User: The target is a Clostridia nucleotidyl transferase of the AbiEii/AbiGii toxin family: MLDNLFRRAFRIIDASGIPEDEWAFGGGTVVALRFRHRESVDVDVFLSDAQLLTLLSPRLNEEAAAMTGDYVEMPHFVKLRFPEGEIDFIIAPCLTEICRERGTFVNREAWVETPEEIVIKK

The starting antibody Fv, with VH and VL each numbered sequentially, is: VH: EVQLVESGGGLVQPGGSLRLSCAASGYTFSAKQIHWVRQAPGKGLEWVARVNLKVGFASYNQKFKGRFTLSVDNSKNTAYLQMNSLRAEDTAVYYCARPRFSWWGQGTLVTVSS VL: DIQMTQSPSSLSASVGDRVTITCRSSQSNFYDDDYNDLHWYQQKPGKAPKLLIYTADKLQSGVPSRFSGSGSGTDFTLTISSLQPEDFATYFCSQRFRTTITFGQGTKVEIK

Folding the sequences together gives this model.
């Protein structure tokens, strides 16, 4: 179930053409996986620039449009709803000097927030 | 109704340059991606590149990286394919198409010959 | 780099025959949910290609129901259940992997 959400996120982001260094998975998703998880989970994707959100909306992203019509689009986030959970694309600046590290999600590498960044944003 | 019209093809010498245009209508052009696909005479289809028309992000078939460049003019609802250092094997009909290739233009012929 | 291999490269068949064309990719589509990024096209001489089947098994609007698609992962099939004279054409598959797109080499279908 969570693996499917990561696969959906990758598919939507790849279709958008957003460069790899412009987005990262939120560390809250990783913490939720390890310590508590429950019936529904979210995948958080943080972006550096508000203009990038429009490329991830079902209005402008063909892969997102093919997957769901159930979404919320606001100036600072886009939330996509699926049977297995939600994907949140959120504008979030780095608060620490080194805010991202490499992680592996469904056998694919991507940036994820460092533990330090996660703690500070909480 | 969606319409995609390619233009700018013609005869060019090896080493030369040519700029193709893809004009779109009936379509929110700045909100969508445009792909370029080519077909050499008697051969199959080959994906060249795509560009997002709102923000200009482009992806290229690695085969053409460094020689072909995409750009957009949102005021004219037009995408451009700049082709440099052309070779005989670049001779093809060049199509523009929308995502998943649900709609194709009519194509424009590029001939690279001495 | 992903390679898409179609089989056969060409075939001859009679009107009314069932025709099957396969497309095999060198890598599986990593987006393994209910969605496959594989599409089928028909191209007649001197014309632009026309989309027949999208996402492996969905029929494009206006395409006759004798066309169908199936498969997942690396192996995909286009089937024409009863070949018609207007089905003389070359057929291509395509797949997107991440940010790039690859076409199969094509399958020419000739009517006997």
């Amino acid at each position: 179930m969570l693996d499917n959400l990561f696969r959906r996120a990758f598919r939507i982001i790849d279709a958008s053409g957003i460069p790899e260094d412009e987005w990262a998975f939120g560390g809250g998703t990783v913490v939720a996986l390890r310590f508590r998880h429950r019936e529904s989970v979210d995948v958080d994707v943080f972006l550096s620039d508000a203009q990038l959100l429009t490329l991830l909306s079902p209005r402008l992203n063909e892969e997102a449009a093919a997957m769901t019509g159930d979404y919320v689009e606001m100036p600072h986030f886009v939330k996509l709803r699926f049977p297995e959970g939600e994907i949140d694309f959120i504008i979030a600046p780095c608060l620490t000097e080194i805010c991202r590290e490499r992680g592996t999600f469904v056998n694919r590498e991507a940036w994820v927030e460092t533990p330090e960044e996660i703690v500070i944003k909480k | 109704e969606v319409q995609l019209v390619e233009s700018g093809g013609g005869l060019v010498q090896p080493g030369g340059s040519l700029r193709l245009s893809c004009a779109a209508s009936g379509y929110t052009f700045s909100a969508k991606q445009i792909h370029w696909v080519r077909q050499a005479p008697g051969k199959g289809l080959e994906w060249v590149a795509r560009v997002n028309l709102k923000v200009g992000f482009a992806s290229y078939n690695q085969k053409f990286k460094g020689r072909f460049t995409l750009s957009v003019d949102n005021s004219k609802n037009t995408a451009y394919l700049q082709m440099n250092s052309l070779r005989a094997e670049d001779t093809a009909v060049y199509y523009c198409a929308r995502p998943r290739f649900s709609w194709w233009g009519q194509g424009t012929l590029v001939t690279v010959s001495s | 780099d992903i390679q898409m291999t179609q089989s056969p490269s060409s075939l001859s068949a009679s009107v009314g025959d069932r025709v099957t064309i396969t497309c095999r990719s060198s890598q599986s589509n990593f987006y393994d949910d209910d969605y496959n990024d594989l599409h089928w096209y028909q191209q007649k001489p001197g014309k632009a290609p026309k989309l027949l089947i999208y996402t492996a098994d969905k029929l494009q609007s206006g395409v006759p129901s004798r066309f169908s698609g199936s498969g997942s992962g690396t192996d995909f099939t286009l089937t024409i259940s009863s070949l018609q004279p207007e089905d003389f054409a070359t057929y291509f598959c395509s797949q997107r992997f991440r940010t790039t797109i690859t076409f199969g080499q094509g399958t020419k279908v000739e009517i006997k």

Reply: All structures and outcomes here are computed predictions, not measurements.

User: What does VH K32Q do?

Reply: This CDR-H1 lysine only grazes target R59. The substitution is predicted to be helpful and becomes the reference, the design that carries forward. Glutamine brushes target L60, and the benefit may come from removing a positive charge near an arginine.

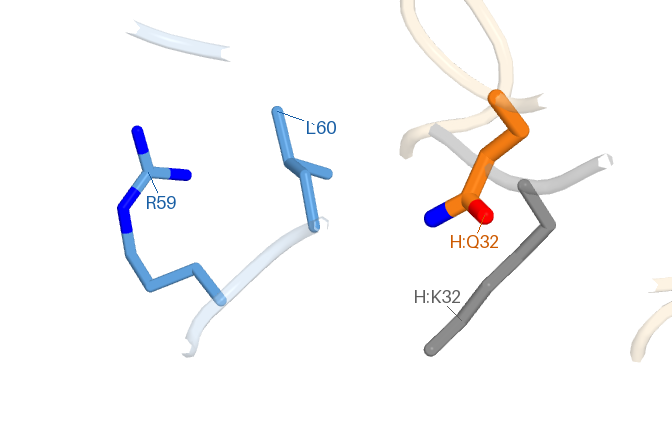
VH K32Q beside target R59 and L60, with the old side chain gray, the new one orange and target residues blue. Throughout, dashed lines are the polar contacts of just the one model drawn; the discussion ignores those that don't recur across predictions.

User: How about VL R96M/T99S in CDR-L3?

Reply: VL R96 contacts target A15 and forms a salt bridge with target E63, but lies near the like charge of target R11. VL T99 rests against target D14. The pair is a large predicted gain and becomes the reference.

VL M96 sits against target D14 and A15, while VL S99 adds a hydrogen bond to the backbone of target D14. The pose shifts, with CDR-H2 gaining contacts to target L55 and L60, and VH losing hydrogen bonds to the backbone of target D14 and S16. Relief of repulsion and the new bond may both help, but neither substitution is tested alone.

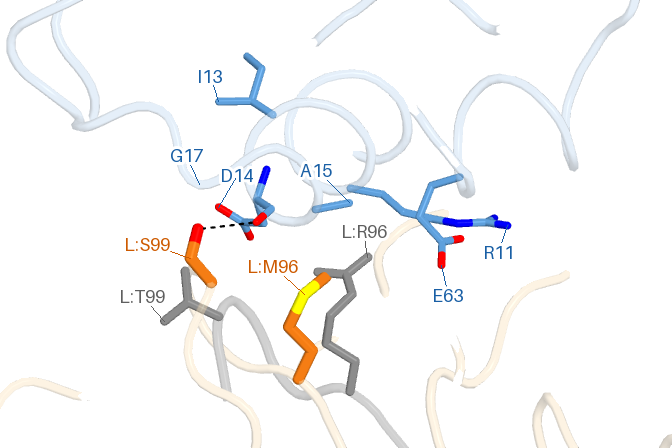
VL R96M/T99S with target R11, D14, A15 and E63.

User: What happens with VH A31N/N52F plus VL F97Y/I101Y?

Reply: Of these, only VH N52 in CDR-H2 has a steady contact, with target L55. The combination outperforms in silico and is the new reference. VH F52 spans target S16, L55 and L60, the other new residues make glancing contacts, and VH Q33 gains a hydrogen bond to target E62. An aromatic ring covering leucines is a plausible reason, though the credit belongs to the whole set.

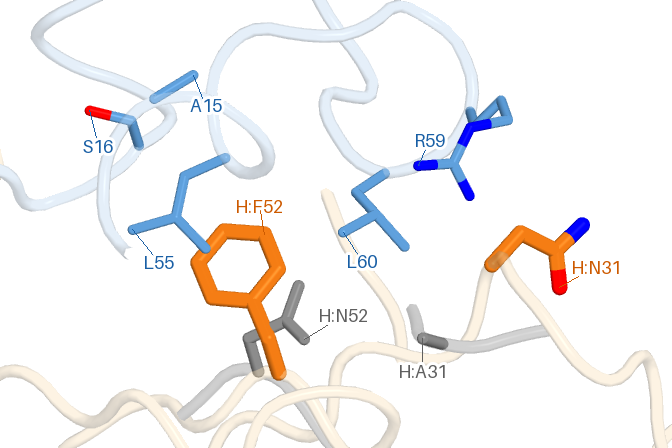
VH A31N/N52F with target S16, L55, R59 and L60.

User: And VH Q33P with VL M96S?

Reply: VH Q33, in CDR-H1, makes that bond to target E62, and VL M96 lies against target D14 and A15. This trial is predicted to be very harmful, so the reference stands. Proline only skims target L60 and E62 and cannot donate a hydrogen bond, while the short serine has no steady contact. Either loss could matter, as could proline's constraint on the backbone.

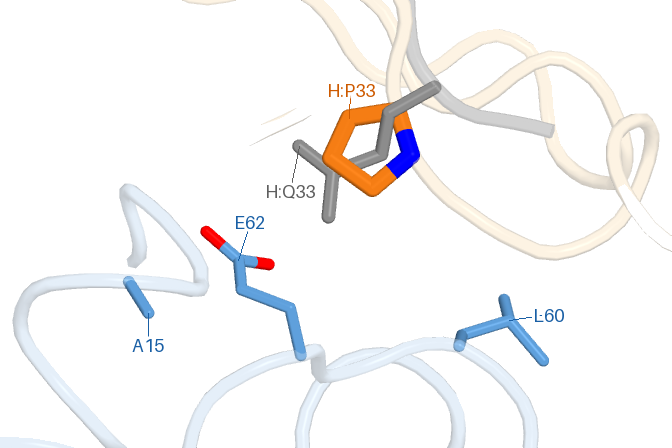
VH Q33P with target A15, L60 and E62.

User: What about VH S30N?

Reply: This CDR-H1 serine brushes target L60. The substitution is predicted to be harmless but brings no gain, and is not kept. Asparagine finds no steady partner, suggesting that the original contact matters little.

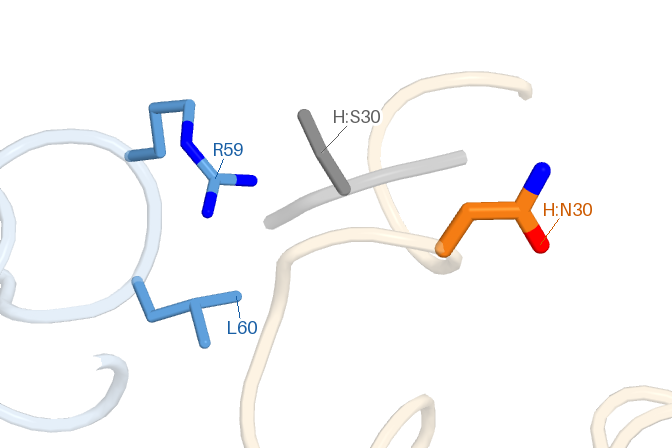
VH S30N near target R59 and L60.

User: How does VL D32E/Y35V/Y97L/R98N fare?

Reply: In CDR-L1, VL D32 grazes target R7, and VL Y35 lies against target R11 and hydrogen-bonds to target E63. In CDR-L3, VL Y97 skims target D14 and R108. VL R98 forms a salt bridge with target E20, sits near target R108 and bonds through its backbone to target D14.

The set is predicted to impair binding and is dropped. VL E32 reaches target N4, and VL V35 meets target R11 and M67. VL N98 keeps the backbone bond but not the salt bridge. Elsewhere, VL Y31 loses its contact with target F10 and its bond to target D14, and VL D33 loses a salt bridge with target R7. These losses probably outweigh the new contacts.

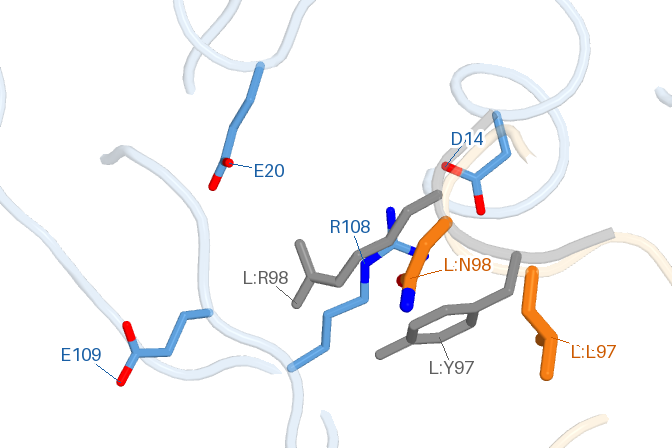
VL Y97L/R98N with target D14, E20, R108 and E109.

User: What of VH S30A/N31D/S59G with VL Y101F?

Reply: The old contacts are all light: VH S30 with target L60, VH N31 with target R59 and L60, VH S59 in CDR-H2 with target G17, and VL Y101 with target D14, A15 and E62. The variant underperforms in silico and is set aside. VH G59 and VL F101 have no steady contact, although VL S99 now meets target G17. Small losses may add up, but the contacts give no clear explanation.

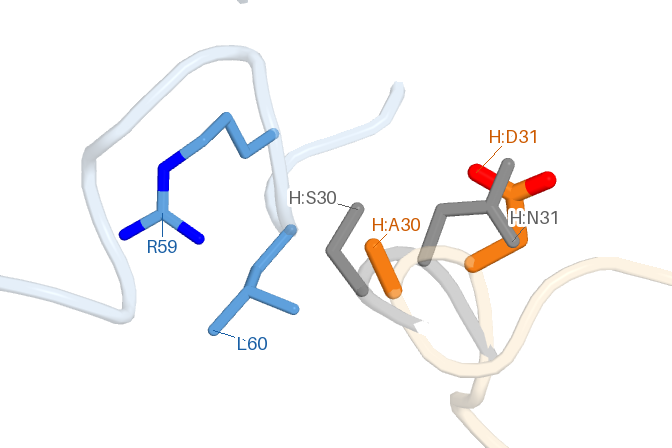
VH S30A/N31D near target R59 and L60.

User: And VL Y35N/S99K?

Reply: VL Y35 engages target R11 and E63, and VL S99 bonds to the backbone of target D14. The predicted effect is neutral, leaving the reference in place. VL N35 loses touch with the target, while VL K99 lies along target D14 and G17. The hydrogen bonds from VL positions 35, 98 and 99 disappear, so they seem dispensable or offset by the lysine's packing.

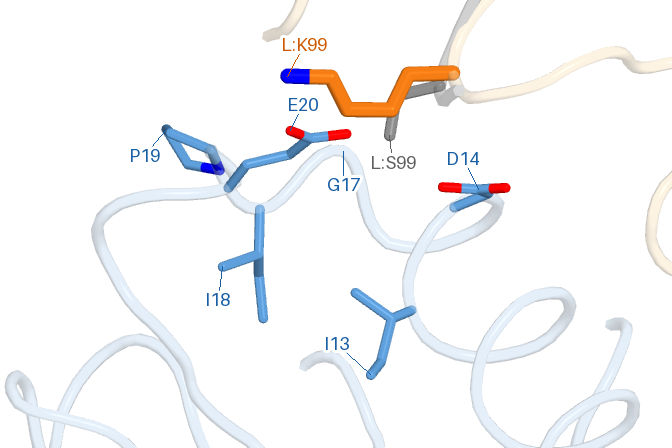
VL S99K with target D14, G17 and their neighbors.

User: What does VH K54I do?

Reply: This CDR-H2 lysine rests against target L60. Isoleucine is predicted to be harmless, and is not adopted. It only grazes that leucine, so close packing here appears optional.

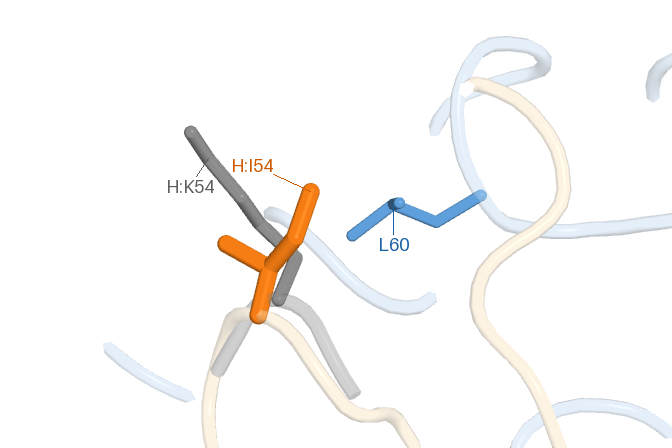
VH K54I beside target L60.

User: How about VH N31Y/V55F with VL F30Y/Y31F?

Reply: VH N31 skims target R59 and L60, and VH V55 skims target T54, L55 and L60. In CDR-L1, VL F30 contacts target V106 and R108, while VL Y31 lies against target F10 and R11 and hydrogen-bonds to target D14.

The set is predicted to destabilize the complex greatly and is discarded. In a shifted pose, both new VH rings settle around target L55, VL Y30 meets target R7, and VL F31 has no steady contact. VH F52 also loses target L60. The added bulk may displace the antibody, and phenylalanine lacks the hydroxyl that bonded to target D14, but these causes cannot be separated.

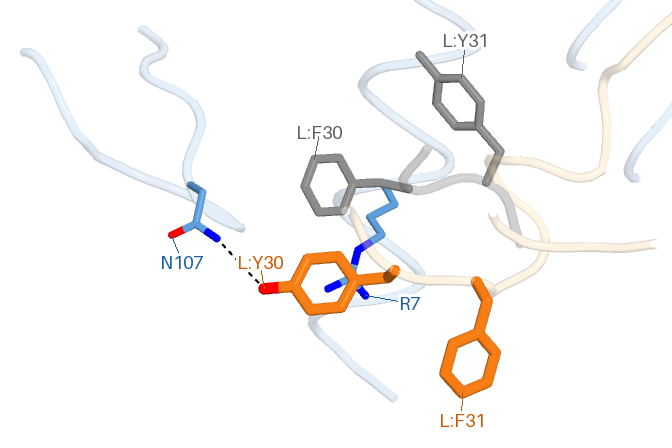
VL F30Y/Y31F near target R7 and N107, with the old binder laid onto the new pose.

User: What about VH S102D in CDR-H3?

Reply: The serine has no steady target contact. There is neither a predicted gain nor a loss, and the reference stays. Aspartate also finds no partner, probably because it is too far away.

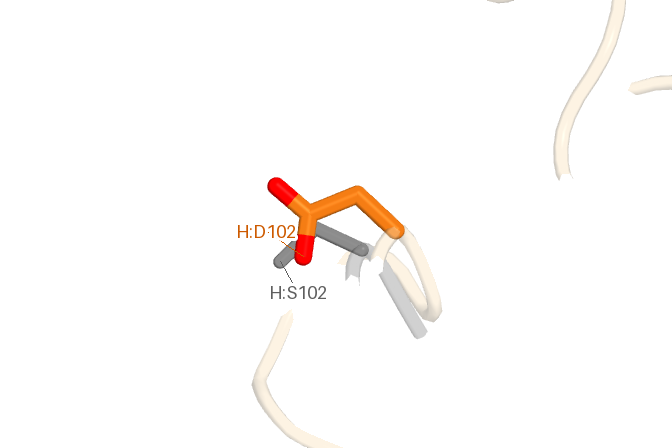
VH S102D, with no target residue close enough to draw.

User: And VL Y97R?

Reply: The tyrosine lightly touches target D14 and R108. Predicted binding is essentially unchanged, so tyrosine remains. Arginine makes no steady contact. The salt bridge from VL D33 to target R7 gives way to one from VL D32 to target R8, perhaps an even trade.

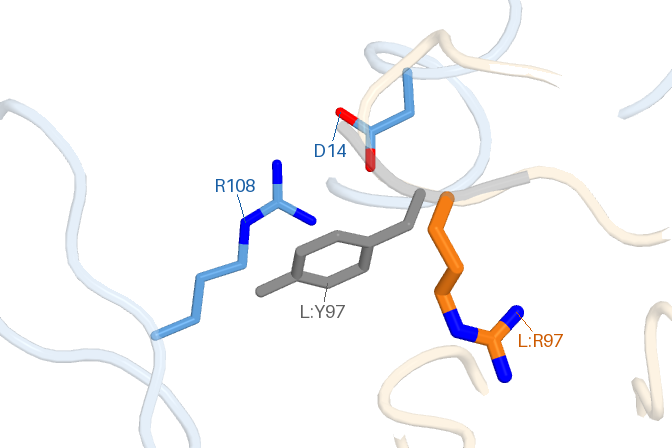
VL Y97R near target D14 and R108.

User: What happens with VL F30Q/Y35W?

Reply: VL F30 sits against target V106 and R108, and VL Y35 engages target R11 and E63. The pair roughly matches the reference in silico and is not kept. Glutamine only brushes target R7, tryptophan covers target R11 without the hydrogen bond, and VL D33 reaches target N4. Neither original side chain seems essential.

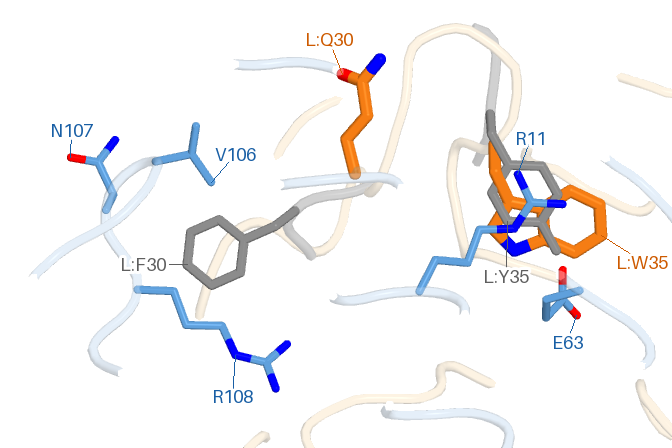
VL F30Q/Y35W with target R11, E63, V106 and R108.

User: How does VH S30M fare?

Reply: The serine has just its glancing contact with target L60. Methionine is predicted to be harmless, and the reference holds. Like asparagine, it makes no steady contact, which fits a peripheral position.

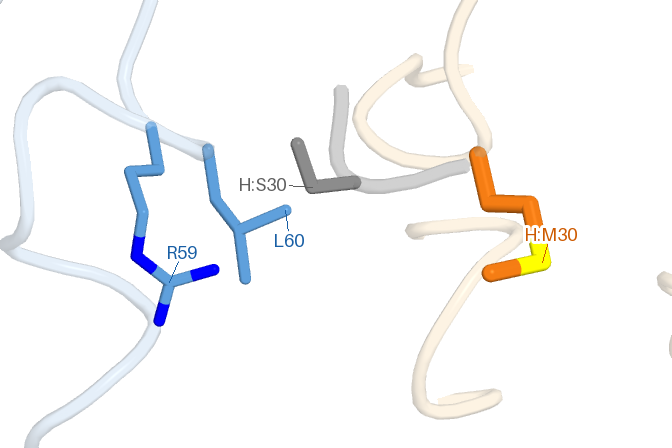
VH S30M near target R59 and L60.

User: Which design is best overall, and what does this target want?

Reply: The best carries VH A31N/K32Q/N52F and VL R96M/F97Y/T99S/I101Y, a large predicted gain over the start with a confidently modelled interface: VH: EVQLVESGGGLVQPGGSLRLSCAASGYTFSNQQIHWVRQAPGKGLEWVARVFLKVGFASYNQKFKGRFTLSVDNSKNTAYLQMNSLRAEDTAVYYCARPRFSWWGQGTLVTVSS VL: DIQMTQSPSSLSASVGDRVTITCRSSQSNFYDDDYNDLHWYQQKPGKAPKLLIYTADKLQSGVPSRFSGSGSGTDFTLTISSLQPEDFATYFCSQMYRSTYTFGQGTKVEIK

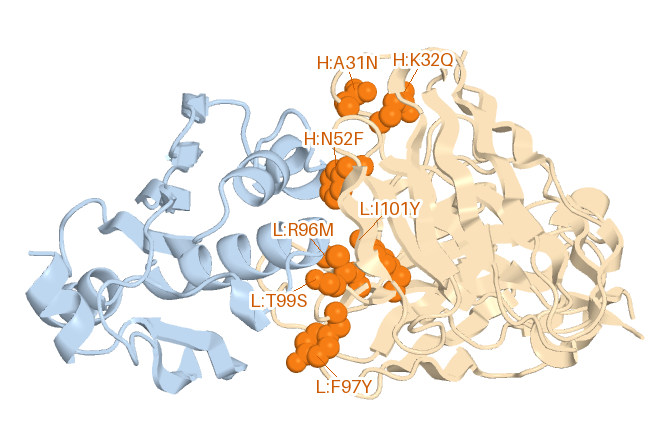
The final complex, with the target pale blue, the binder pale orange and side chains that differ from the start as orange spheres.

The predictions favor aromatic VH F52 and F57 over the hydrophobic patch of target L52, L55 and L60. Along the target helix from F10 to A15, they favor uncharged, nonpolar VL M96 and a ring with a hydroxyl at VL Y31. Polar partners complete the interface: VH Q33 bonds to target E62, VH R50 to the backbone of target A15, and VH R100 and VL R98 pair with target E63 and E20, respectively. These preferences rest on modelled contacts and grouped substitutions, so individual contributions remain uncertain.

VH positions 30, 54 and 102 and VL positions 30, 35, 97 and 99 tolerate at least some changes. The predictions argue against positive charge at VH 32 or VL 96, near target arginines, and against proline at VH 33 together with a small residue at VL 96. They also disfavor combinations that disrupt the contacts of VL Y31, particularly one that adds bulky rings at VH 31 and 55.